Biochemist: The target is a Nocardioides protein of the WXG100 family, or possibly one domain of it: MSNSMQGMDTDQGREVGQNMGSQAGQVAGMVSSISAMIQGLKWTGSDRETFESDWSGSFAPQANNASQTLEEQGRTLVWHADRQDAASS

The starting design is an 88-residue minibinder: MIFRKFLKKIFKIIRKAIKSASKGGYTAEEEKEIEEAIEELEEEVENEAEQADDADDREQAAKMLVLARKFKQFVERLKNAEVYLEKL

The two are predicted to dock like this:
Amino acid sequence: MSNSMQGMDTDQGREVGQNMGSQAGQVAGMVSSISAMIQGLKWTGSDRETFESDWSGSFAPQANNASQTLEEQGRTLVWHADRQDAASS
Amino acid sequence: MIFRKFLKKIFKIIRKAIKSASKGGYTAEEEKEIEEAIEELEEEVENEAEQADDADDREQAAKMLVLARKFKQFVERLKNAEVYLEKL
Repeated sequence: MSNSMQGMDTDQGREVGQNMGSQAGQVAGMVSSISAMIQGLKWTGSDRETFESDWSGSFAPQANNASQTLEEQGRTLVWHADRQDAASS
Repeated sequence: MIFRKFLKKIFKIIRKAIKSASKGGYTAEEEKEIEEAIEELEEEVENEAEQADDADDREQAAKMLVLARKFKQFVERLKNAEVYLEKL
């Protein structure tokens, strides 16, 4: 309840939150694009196997988690903006 | 293990971008790390091209350069998101 955004109006807060959602989508899209580009490399051997293991087993999940965090924080900011508008009406 | 080193640095930067978003910004040192990782990627691609002795190896080097540009875009998008988080 006391999670007010001092110094940010609701229009600005809503815009920031919506842009965070857009950035989250772009991050997730880059993970997919990078995965496809890795699969398209004509590259064999233990270096390829190590790289794919690190990417698919660690780095891609972490980037997708980052995308989810951005999306959640963006939704929270929009919710706060909507709540402040309702309180003002 | 050339690609492993550069990818580890890029993914460390991705993890730092998330932490910075939670605490309100990159340090100048973190920004320098991003730039160095990109330069290392470009250098690794050049090294692969120098060692290439047929058309398939040169094609692989070109694909790695495109991949490096995608990682550069990825870092830029995370940095843009950080600006929005600073307004929280």

Where does it sit?

Structural biologist: Its first and third helices lie against a mostly helical target surface. The target offers hydrophobic M30, I34, M37, F51, W55 and F59, acidic D47 and D54, and a loop bearing K42 and W43. All structures and binding effects here are computed rather than measured, and may be mistaken.

Biochemist: Binder F3, in helix 1, rests against target W43. What does F3->I do?

Structural biologist: Predicted affinity is about the same, so F3 stays. Isoleucine also meets W43, apparently serving equally well.

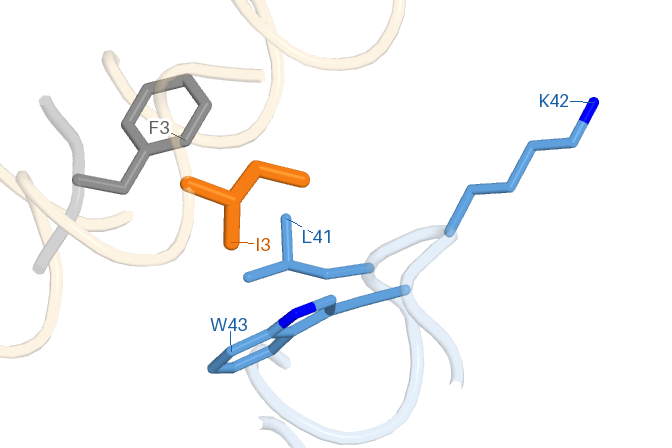
F3->I near target K42 and W43, with the old side chain gray, the new one orange and target residues blue. In every panel, a dashed line is a polar contact in that particular model; the text counts only contacts that most of the models share.

Biochemist: And S22->K, where helix 1 has no steady target contact?

Structural biologist: The score is level, and serine remains. Lysine hydrogen-bonds to target Q62, but binder F11 loses target F59, perhaps offsetting that.

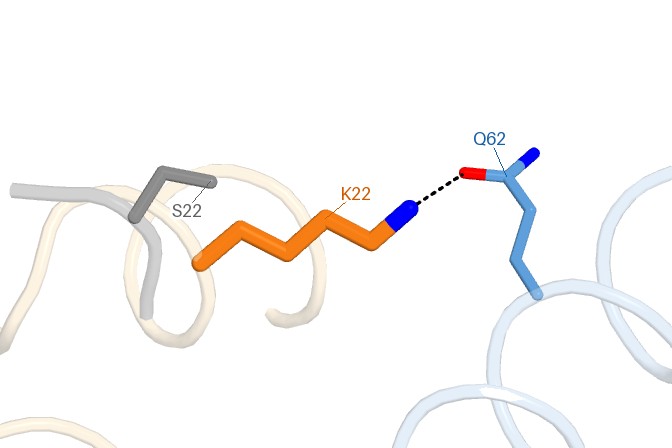
S22->K beside target Q62.

Biochemist: Binder K8 lies in helix 1 without a steady partner. In helix 3, K70 touches target I34 and M37, and F74 touches M30 and A63. What about K8->R, K70->N and F74->Y?

Structural biologist: Predicted affinity falls, and all are dropped. No reliable pose emerges. Added polarity may suit this hydrophobic patch poorly, but no single mutation can be blamed.

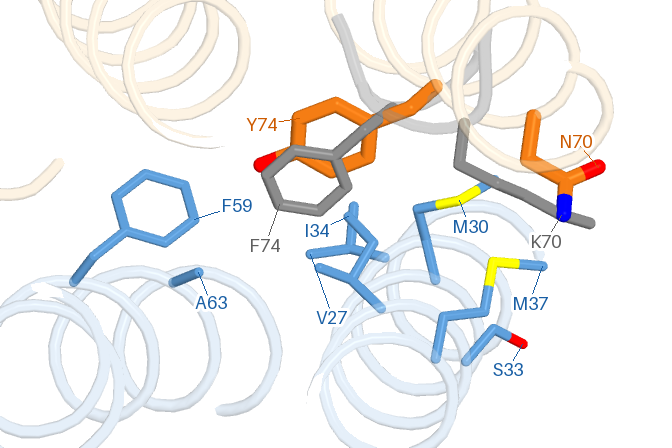
F74->Y and K70->N with target M30, I34, M37 and A63.

Biochemist: The binder's terminal L88 touches target L77. How does L88->M fare?

Structural biologist: It scores similarly and isn't kept. Methionine reaches target M20 and Q73 instead, seemingly an even exchange.

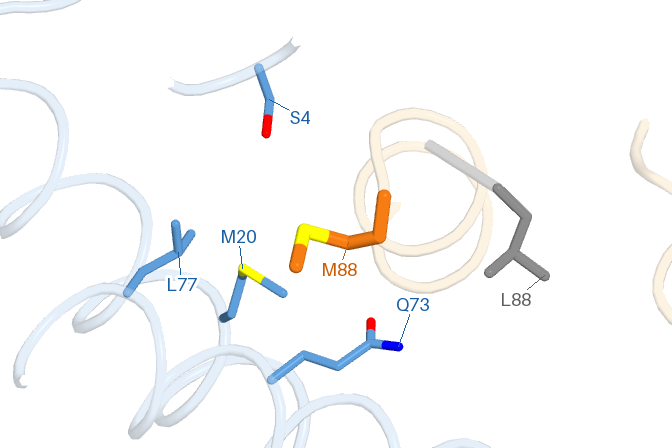
L88->M near target M20, Q73 and L77.

Biochemist: Binder R77, in helix 3, hydrogen-bonds to target Q26 and touches M30. What about R77->L?

Structural biologist: Predicted affinity rises, making this the working design. Leucine gives up the hydrogen bond but nestles against target Q26, V27 and M30. A compact hydrophobic side chain probably suits this largely nonpolar spot better than a charge.

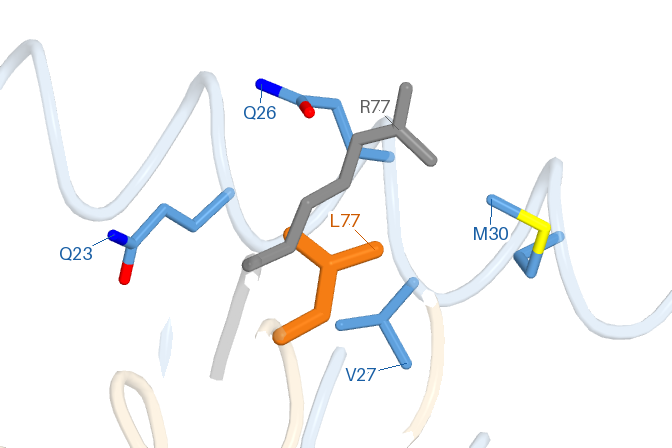
R77->L with target Q26, V27 and M30.

Biochemist: Suppose that leucine changes again, L77->F, along with L88->V, where the binder's tail now touches target Q73?

Structural biologist: The pair is predicted to impair binding and is discarded. The pose is uncertain. Phenylalanine might crowd the site, though valine could also contribute.

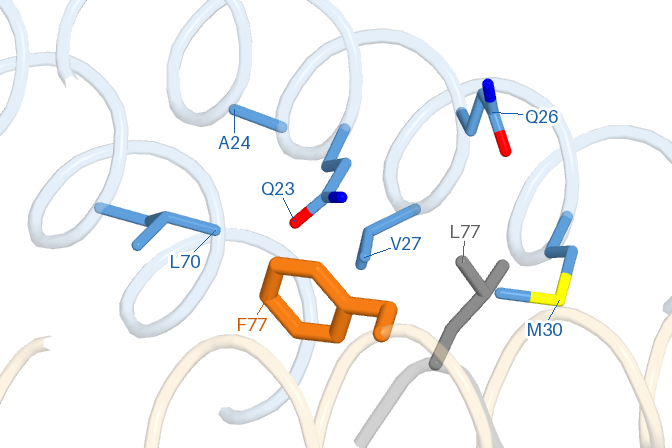
L77->F near target Q26, V27 and M30.

Biochemist: Binder A21 has no steady partner, K63 grazes target M37, G40 and L41, and V66 touches M37. What of A21->L, K63->Q and V66->K?

Structural biologist: This step is superior by the score, and all three carry forward. Q63 hydrogen-bonds to the target backbone at G40 and K42, while binder E59 replaces D56 as K42's salt-bridge partner. L21 finds no steady contact and K66 only brushes M37. A better fit between helix 3 and the target loop is plausible, but no mutation is isolated.

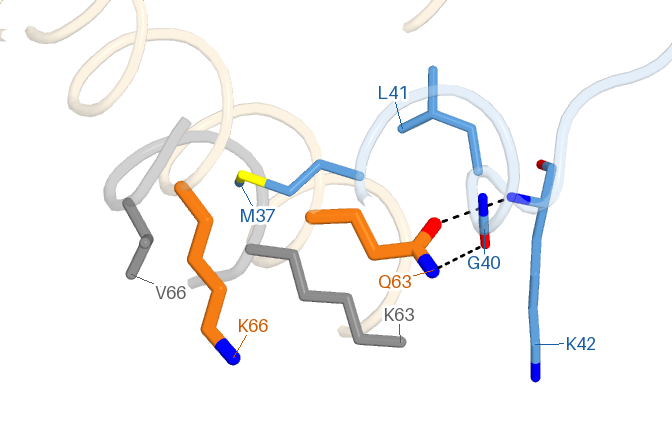
K63->Q and V66->K with target M37, G40 and K42.

Biochemist: Binder I18 touches target F59 and Q62, and L67 touches M37 and F51. What happens with I18->T and L67->S?

Structural biologist: Predicted affinity falls sharply, so neither stays. The binder can't be placed confidently. Small polar side chains probably strip hydrophobic packing from both contacting helices.

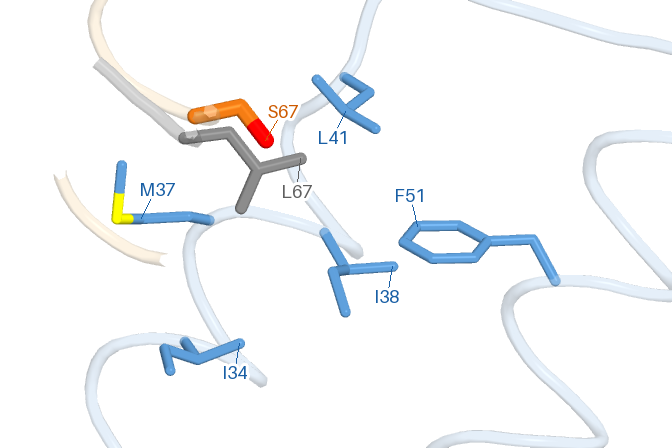
L67->S overlaid on the earlier pose, near target M37 and F51.

Biochemist: And L7->M, where helix 1 meets target W43?

Structural biologist: Little changes in the score, so leucine is retained. Methionine keeps W43 and adds target F51, but binder L67 loses F51, perhaps cancelling the gain.

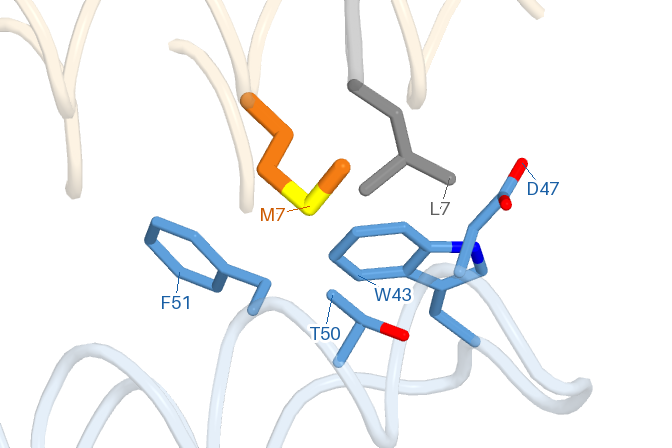
L7->M beside target W43 and F51.

Biochemist: Binder F11 touches target T50 and F51, while R15 and loop residue Y26 lack steady partners. What about F11->W, R15->N and Y26->W?

Structural biologist: Predicted affinity holds steady, and the working design stands. W11 hydrogen-bonds to target D54, both W11 and N15 touch F59, and W26 remains unengaged. These contacts don't explain the absence of a gain.

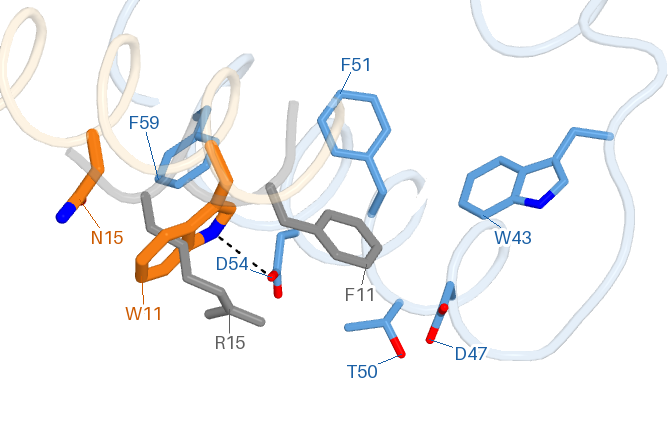
F11->W and R15->N with target F51, D54 and F59.

Biochemist: What about F11->R instead, paired with I14->L, a turn along, where isoleucine touches target W55?

Structural biologist: Together they are predicted to improve binding, and both are kept. R11 retains target F51 and forms a salt bridge with D54, while L14 reaches F51, W55 and F59. Charge pairing and broader aromatic packing may both help, but their shares are unknown.

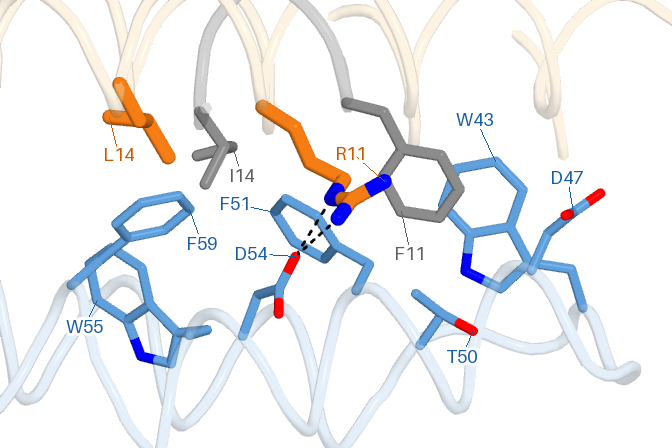
F11->R and I14->L with target F51, D54, W55 and F59.

Biochemist: With binder L14 in that cluster, Q63 bonded to the target loop and Q73 grazing target M30, what do L14->P, Q63->R and Q73->E do?

Structural biologist: The variant is inferior by the score and is set aside. P14 loses target F51, R63 keeps only the bond to G40, and E73 still grazes M30. Salt bridges to target D47 and K42 vanish. Proline may distort helix 1, and arginine may unsettle the loop contacts.

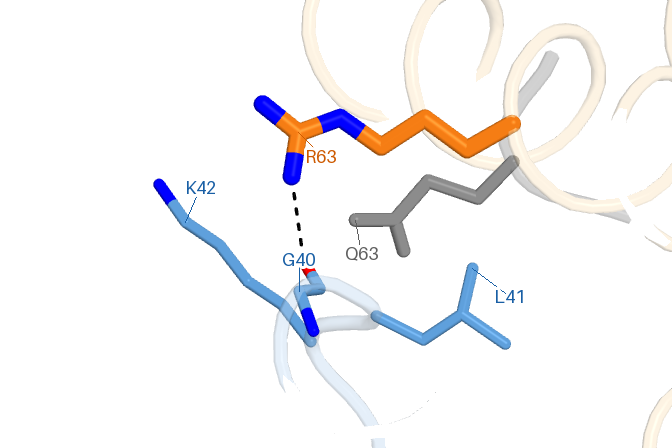
Q63->R beside target G40, L41 and K42.

Biochemist: Binder F3 still touches target W43. How does F3->I fare in this background?

Structural biologist: Predicted affinity rises, and I3 joins the working design. It keeps W43, which binder Q63 now touches in place of Q60. The contacts offer no clear reason, but the earlier tie suggests that the effect depends on the intervening mutations.

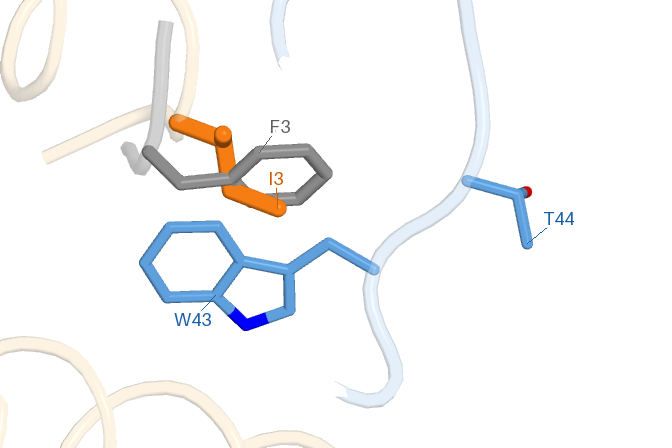
F3->I near target W43 and T44.

Biochemist: Binder F71, in helix 3, meets target I34, F51 and W55. L85, in the tail, meets A66, T69 and L70. What about F71->L with L85->I?

Structural biologist: They are predicted to impair binding severely, and both are rejected. L71 has no steady contact, and I85 keeps only target L70. Leucine probably lacks the ring's reach, while isoleucine's branching may fit less well.

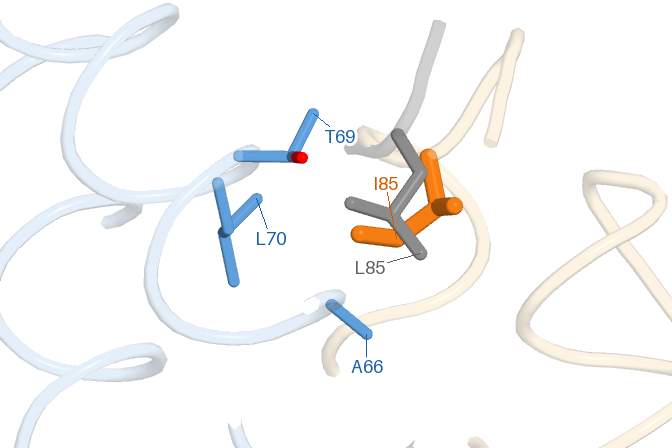
L85->I with target A66, T69 and L70.

Biochemist: Binder L88 now lacks a steady partner. And L88->Q?

Structural biologist: The score hardly moves, so L88 stays. Glutamine hydrogen-bonds to target Q73, but such a bond at a chain end may offer little over bonding to water.

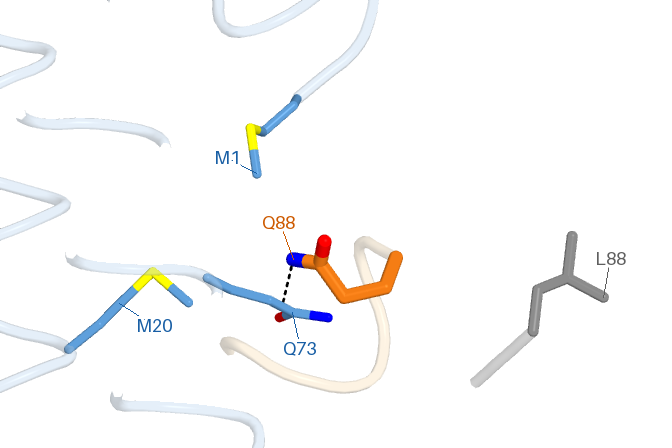
L88->Q near target M20 and Q73.

Biochemist: Binder F74 now touches target M30, I34, W55 and A63. What does F74->L do alone?

Structural biologist: Predicted affinity falls, and phenylalanine stays. Leucine loses target A63, keeps the others and adds V31 and F59. The ring presumably fills the space better, even though leucine has plenty of neighbours.

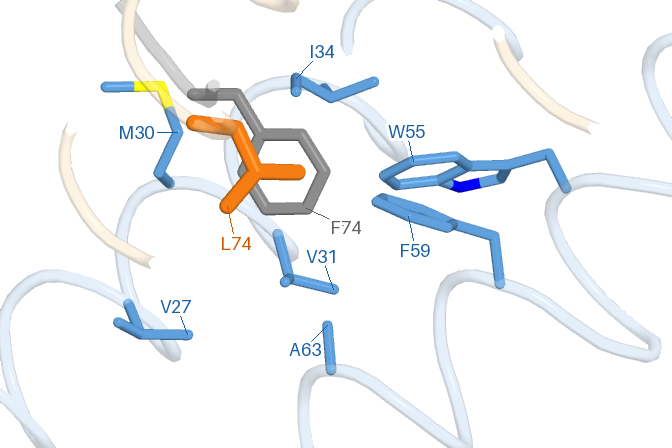
F74->L among target M30, I34, W55 and A63.

Biochemist: Which design comes out best overall?

Structural biologist: The one carrying F3->I, F11->R, I14->L, A21->L, K63->Q, V66->K and R77->L. It is far superior to the start by the score, with a confidently predicted interface: MIIRKFLKKIRKILRKAIKSLSKGGYTAEEEKEIEEAIEELEEEVENEAEQADDADDREQAAQMLKLARKFKQFVELLKNAEVYLEKL

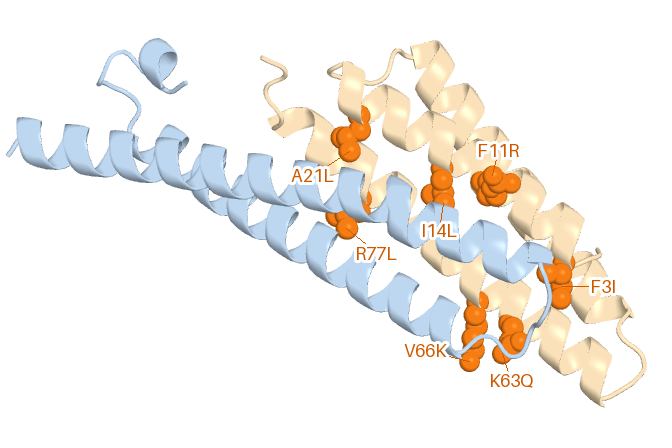
The final complex, with the target pale blue, the binder pale orange and side chains that differ from the start as orange spheres.

Biochemist: So what does this target want from a binder?

Structural biologist: The predictions favor a hydrophobic core with polar partners at its edges. On binder helix 3, that means phenylalanines at 71 and 74 against target I34 and W55, leucine at 67 against M37, and leucine at 77 against V27 and M30. On helix 1, aliphatic I3 and L14 meet the target's aromatics, with I18 further along. Binder Y84 and L85 cover target L70.

At the edges, the favored design pairs binder R4, R11 and E59 with target D47, D54 and K42, respectively, and places glutamine at 63 against the loop, where it ends up hydrogen-bonded to W43.

The predictions argue against shrinking F74. Combined mutations also caution against shrinking F71, small polar residues at 18 and 67, a bulky ring at 77 and proline in helix 1. Extra hydrogen bonds from positions 22 and 88 bring no predicted gain.